Side-chain swaps in a minibinder against a Mycolicibacterium GroES-like domain protein

An arginine on a helix of the target lay within reach of a glutamate, a methionine and a phenylalanine of the starting design, a 72-residue minibinder. Much of the surrounding site was loop. The target was an alcohol dehydrogenase GroES-like domain-containing protein from Mycolicibacterium. All structures and binding effects were computed, not measured.

Target sequence: MSEVKPTLPAQLCAGDRIHLAPLTRYALTETTREQRVAACEGPVEVIGHDRDGSRIVLRTAVFDVAVPSTVEVGRVIG

Starting binder: NEDYEFEVDGEIIRVIKIELKSSGNWRVIVEFEDGEEGEFRMTLEVKSEEEVVEEIRRFFTLAARYYQKLNQ

Backbone model:
Amino acid sequence: MSEVKPTLPAQLCAGDRIHLAPLTRYALTETTREQRVAACEGPVEVIGHDRDGSRIVLRTAVFDVAVPSTVEVGRVIG
Amino acid sequence: NEDYEFEVDGEIIRVIKIELKSSGNWRVIVEFEDGEEGEFRMTLEVKSEEEVVEEIRRFFTLAARYYQKLNQ
């Protein structure tokens, strides 16, 4: 069974899997209904990240978010 | 100029701007209880402000239920 480790967004790497749904308030890119549903169905793969001031832009396989650098993200282990 | 708001998991979320772009895409600004704003841009087939607000409410409701399952 997968475990979840709280992880700062700047520490996420390409290939990491995260729970994206809790970050919906930080959505950055235009979303389709399919993407919004997909984010709420399971973990999502991280593609990368970039710092934008006090926020980290997380690029993901579903949609991108601009998360405050201090907000922990649920990284799925296993 | 209607003020929309809705509640998800005990938090009141206020819609403070709804804009239909000339491209047909919707841009919505919401305000959370902590005063932070969220901007949502959506390609939707809906044609009314009420339908756009309902789409955002559903999105937050699904996300809140997902989050609740993770914590409980």
């Amino acid at each position: 069974m997968s475990e979840v480790k709280p992880t700062l967004p700047a520490q996420l790497c390409a290939g990491d899997r995260i729970h994206l749904a809790p970050l919906t308030r930080y959505a950055l890119t235009e979303t389709t209904r399919e993407q919004r549903v997909a984010a709420c169905e399971g973990p999502v793969e991280v593609i990368g990240h970039d710092r934008d001031g006090s926020r980290i832009v997380l690029r993901t396989a579903v949609f991108d978010v601009a998360v405050p650098s201090t907000v922990e993200v649920g990284r799925v282990i296993g | 100029n209607e003020d929309y708001e809705f509640e998800v998991d005990g938090e009141i979320i206020r819609v403070i701007k709804i804009e239909l772009k000339s491209s047909g895409n919707w841009r919505v600004i919401v305000e959370f209880e902590d005063g932070e704003e969220g901007e949502f841009r959506m390609t939707l087939e809906v044609k009314s402000e009420e339908e756009v607000v309902e789409e955002i409410r559903r999105f937050f409701t699904l996300a809140a239920r997902y989050y609740q399952k993770l914590n409980q």

Each variant was made from the current lead, initially the starting design, and compared with it.

E11I was flagged for a possible loss of predicted affinity. On binder strand 2, E11 had grazed target R25, whereas isoleucine made no lasting contact. Binder D34 also lost its salt bridge to R25, suggesting that the glutamate helped hold this arginine in place.

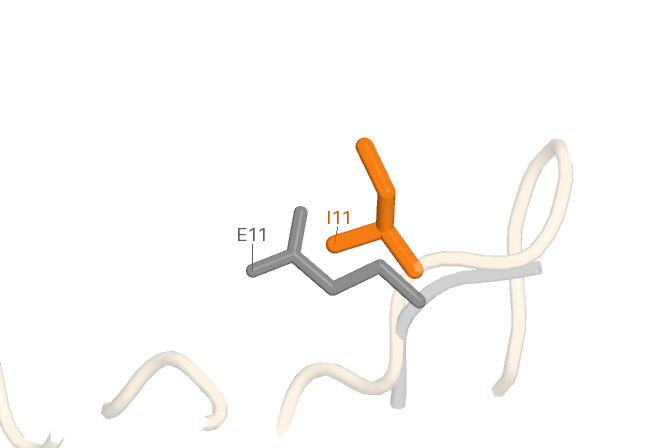
E11I, with the old side chain gray and the new one orange; target residues, blue in close-ups, are too distant to appear here. Only one of the repeated predictions is pictured each time, with dashes for its possible hydrogen bonds; the text follows the consensus of the predictions, so the two can differ.

N25L/L62Q/Y66D made the binder far less sticky in the model. Binder N25 had hydrogen-bonded to target E30, L62 had rested on target C40, and Y66 had hydrogen-bonded to target H19 while lying against A21, P22, C40 and G42. The variant could not be placed reliably. Trading a broad aromatic ring for a small charged group was a plausible cause, but the swaps were not separated.

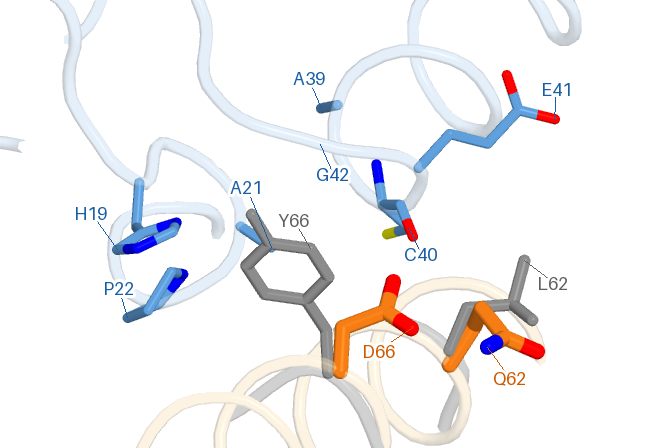
Y66D and L62Q overlaid on the earlier pose, near target H19, A21, P22, C40 and G42.

The E36A/E55R/L70F variant looked like a large step backward in predicted binding. Binder E36 had formed salt bridges with target R25 and R55, binder E55 had done so with target R33 and R36, and L70 had touched target H19. No dependable pose emerged. An arginine facing R33 and R36 would be expected to repel them, although the other swaps may have contributed.

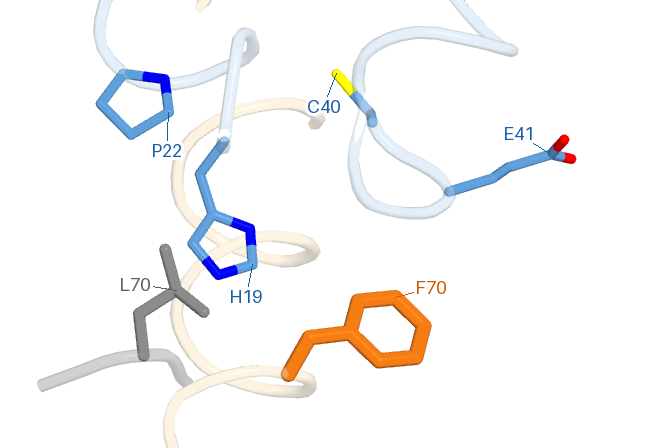
L70F overlaid on the earlier pose, with target H19, P22, C40 and E41.

L62F registered a possible loss of computed affinity. Phenylalanine met target C40 from the binder helix just as leucine had, but binder R58 now approached target R33. That pairing of like charges may have contributed, and the larger ring found no new partner.

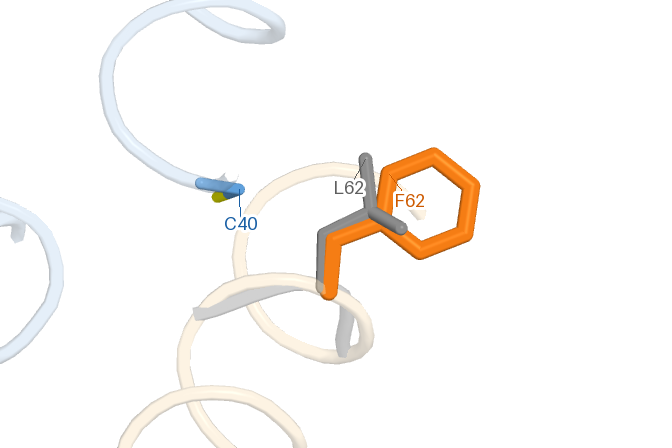
L62F beside target C40.

F59N left the modelled binder about as sticky as before. The ring had lain against target T24, R36 and F63, and asparagine retained only R36. A new hydrogen bond from binder Y66 to the backbone of target G42 may have offset the loss. The swap was not kept.

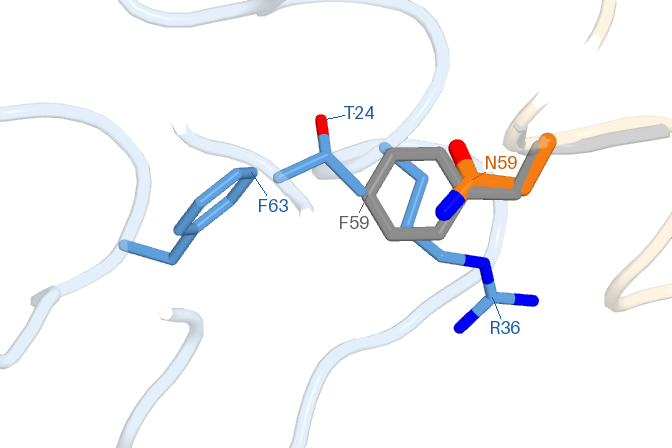
F59N with target T24, R36 and F63.

The L44D variant looked like an improvement in predicted binding and became the current lead. Leucine in this binder loop had no stable partner. Aspartate nestled against target T32 and R33, hydrogen-bonded to the R33 backbone and formed a salt bridge with R36. Neighbouring binder T43 gained contact with target E30 and a main-chain hydrogen bond with T31. A short carboxylate probably suited this spot because it could engage both a backbone amide and an arginine.

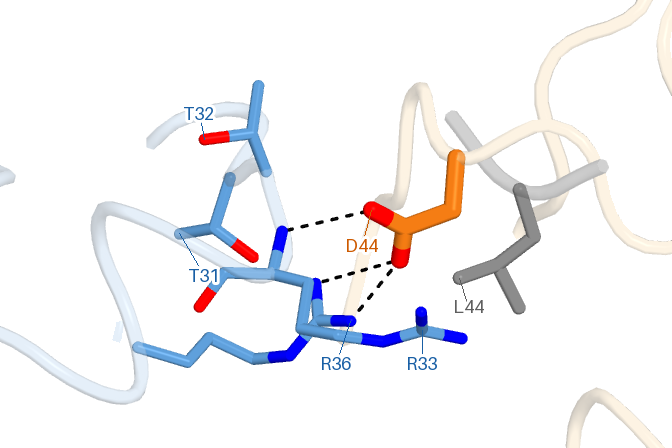
L44D with target T31, T32, R33 and R36.

E31R was flagged as possibly neutral for predicted affinity and was not retained. Neither side chain at this position on binder strand 3 engaged the target steadily, which probably explained why charge reversal was tolerated.

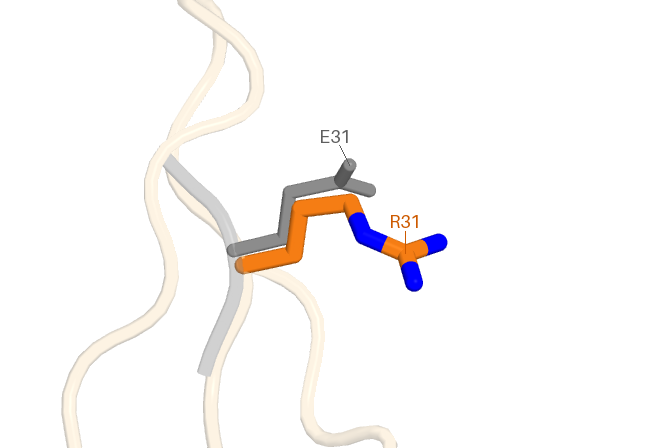
E31R, with no target residue near enough to draw.

E11M/Y66W/L70M rendered the binder much less sticky in the model. Tryptophan still touched target H19, C40 and G42 and reached E41 and P43, but lacked the tyrosine's hydrogen bond to H19 and its contacts with A21 and P22. Binder M70 met target S2 and V4 instead of H19. M11 had no steady partner, and binder F32, D34 and F40 lost their hold on target R25. With both regions disturbed, no single swap could be blamed.

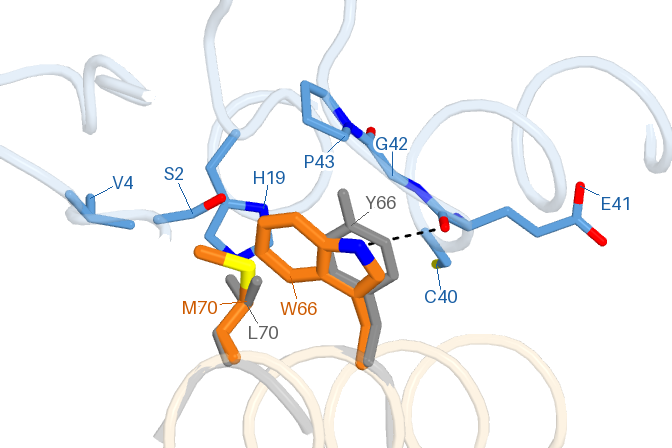
Y66W and L70M with target S2, V4, H19, C40, E41, G42 and P43.

The D44H variant appeared to be a major setback for predicted binding. Histidine kept none of the aspartate's interactions with target T32, R33 and R36. Like leucine, it made no lasting contact, supporting the inference that this position needed a compact negative group rather than polarity alone.

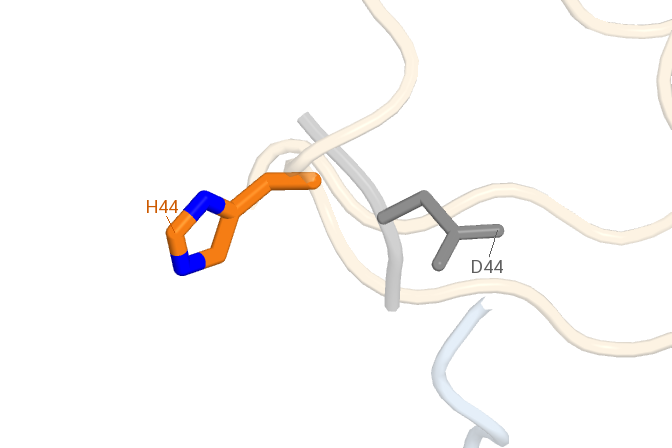
D44H, with no target residue close enough to show.

F32K/E36D/E55R was flagged for a possible large loss of computed affinity. Binder F32 had leaned on target R25, E36 had brushed target R25, Y26 and R55, and binder E55 had paired with target R33 and R36. The variant's placement was uncertain. Added positive charge beside the target's arginines was a likely burden, though the swaps were not tested singly.

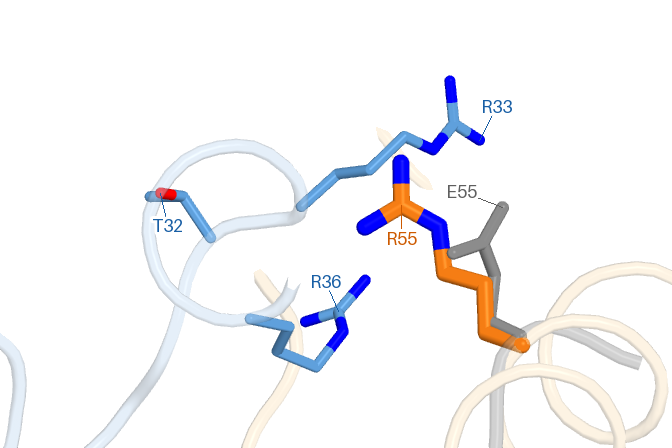
E55R overlaid on the earlier pose, with target T32, R33 and R36.

E55F made the modelled binder far less sticky. It removed the carboxylate that bridged target R33 and R36, and no reliable pose remained. This single swap added no positive charge, so losing the acid may also have been enough to undermine the variants carrying E55R, although the ring's bulk could have mattered here.

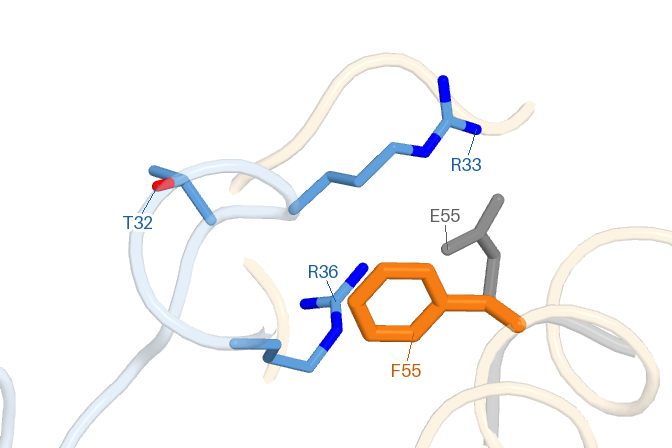
E55F overlaid on the earlier pose, with target T32, R33 and R36.

The F60L variant looked like a step forward in predicted binding and became the current lead, retaining L44D. Phenylalanine had pressed against target T24 and R25, whereas leucine only skimmed T24. Binder F59 gained contact with target C40, and binder R41 a hydrogen bond to target T31, while binder F40 and D44 stopped touching R25 and T32, respectively. The smaller residue may have let the helix settle differently, but these mixed changes did not clearly explain the gain.

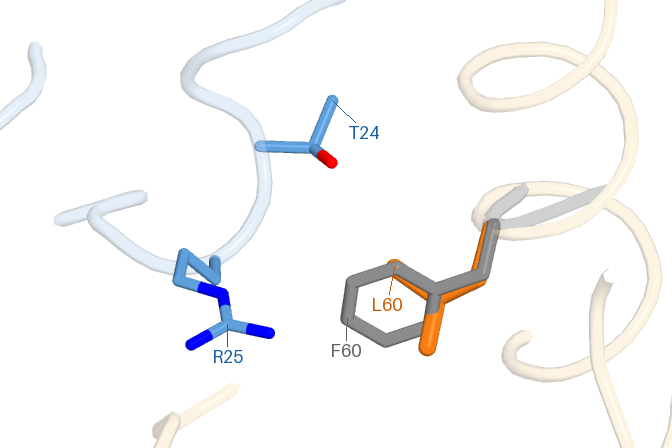
F60L with target T24 and R25.

E36N registered a possible steep drop in predicted affinity. In the current lead, this glutamate on binder strand 4 formed salt bridges with target R25 and R55. Asparagine merely grazed R25. Binder E11 also lost a salt bridge to R25, and binder A63 its contact with target T24. A small neutral amide apparently offered little in place of the charge.

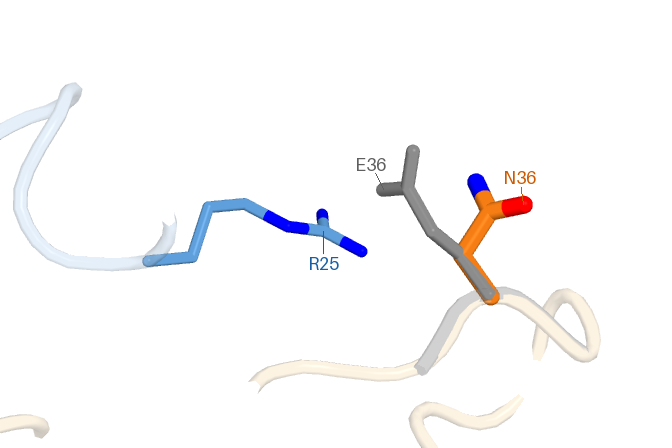
E36N beside target R25.

M42F left the binder no more or less sticky in the model and was not carried forward. Both side chains rested on target R36, suggesting that either hydrophobic group could cover this part of the arginine.

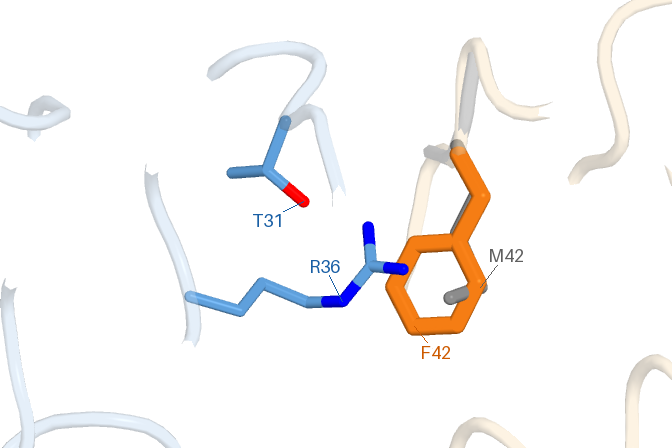
M42F with target T31 and R36.

The E36N/E45P/F59L variant looked much worse in predicted binding. It could not be positioned with confidence. Binder E45 had had no steady partner, while F59 had touched target T24, R36, C40 and F63. E36N, which removed the salt bridges to target R25 and R55, had been very costly alone and could have accounted for the result.

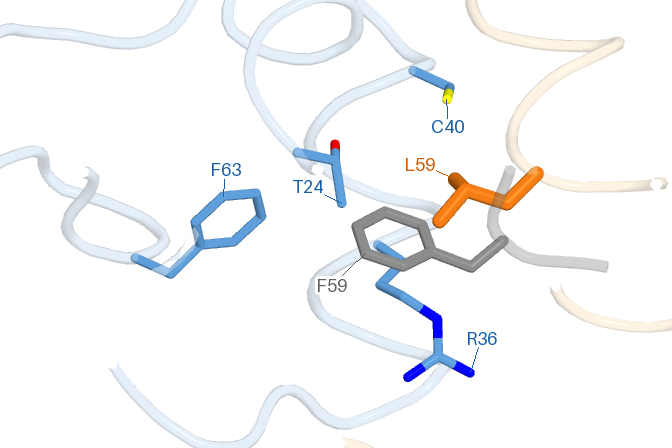
F59L with target T24, R36, C40 and F63.

E36F/E39I/T43K was flagged for a possible gain in predicted affinity, and all three swaps entered the current lead. Binder F36 gave up the salt bridges but lay against target R25 and Y26. An aromatic face can stack on arginine and tyrosine, perhaps supplying what asparagine could not. Binder I39, like the glutamate before it, only brushed target A27. K43 kept the main-chain pairing with target T31, lost threonine's additional hydrogen bond there, and touched T32 instead of E30. Binder R41 gained contact with target L28 and T29, including a hydrogen bond to the L28 backbone. The gain could not be assigned to any one swap.

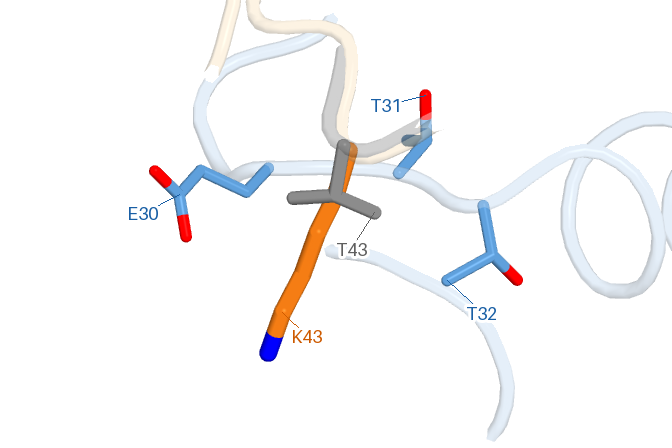
T43K with target E30, T31 and T32.

D34Y/I39M/F59P rendered the modelled binder far less sticky. The swaps removed binder D34's salt bridge to target R25, changed a marginal contact with target A27, and replaced the ring that met target T24, R36, C40 and F63. No trustworthy pose was obtained. Since asparagine had earlier been tolerated at position 59, helix distortion by proline or the lost salt bridge seemed likelier causes than the missing ring.

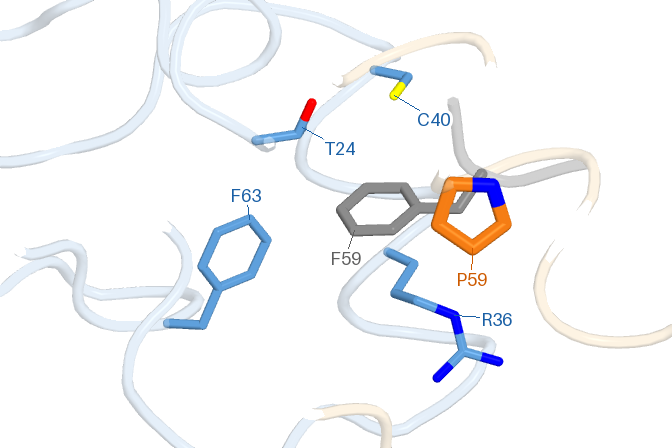
F59P overlaid on the earlier pose, with target T24, R36, C40 and F63.

The best design overall carried E36F/E39I/T43K/L44D/F60L. Its predicted binding was far better than that of the starting design, and its interface was modelled with confidence.

Final binder: NEDYEFEVDGEIIRVIKIELKSSGNWRVIVEFEDGFEGIFRMKDEVKSEEEVVEEIRRFLTLAARYYQKLNQ

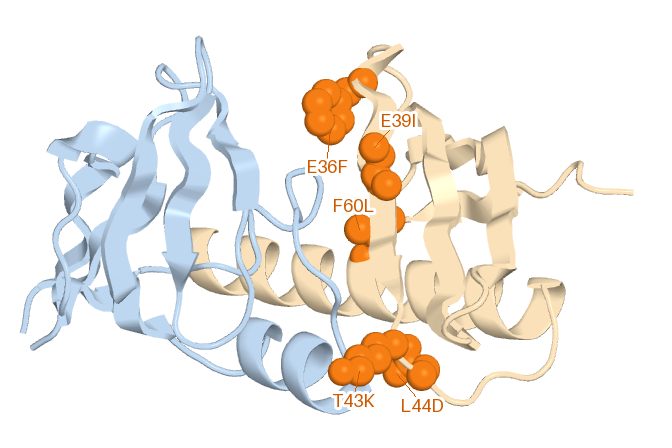
The final complex, with the target pale blue, the binder pale orange and side chains that differ from the start as orange spheres.

The predictions favored acidic binder residues facing target R33 and R36, with aspartate at 44 and glutamate at 55 each supported by single swaps. Around target R25, they favored keeping binder E11, and the best design also retained F32 and D34. Binder position 36 accommodated glutamate or, alongside E39I/T43K, phenylalanine, but not asparagine. Binder R41 and K43 paired with target T31 through the main chain, and position 42 accepted methionine or phenylalanine.

On the binder helix, the predictions preferred leucine to phenylalanine at 60 and 62. Y66 spanned the target's H19, P22 and C40 patch and appeared worth keeping, although it was changed only in combination. The changes to avoid were loss of the acids at 44 and 55 and, on the weaker evidence of combined swaps, positive charge at 32 or 55 and proline within the helix.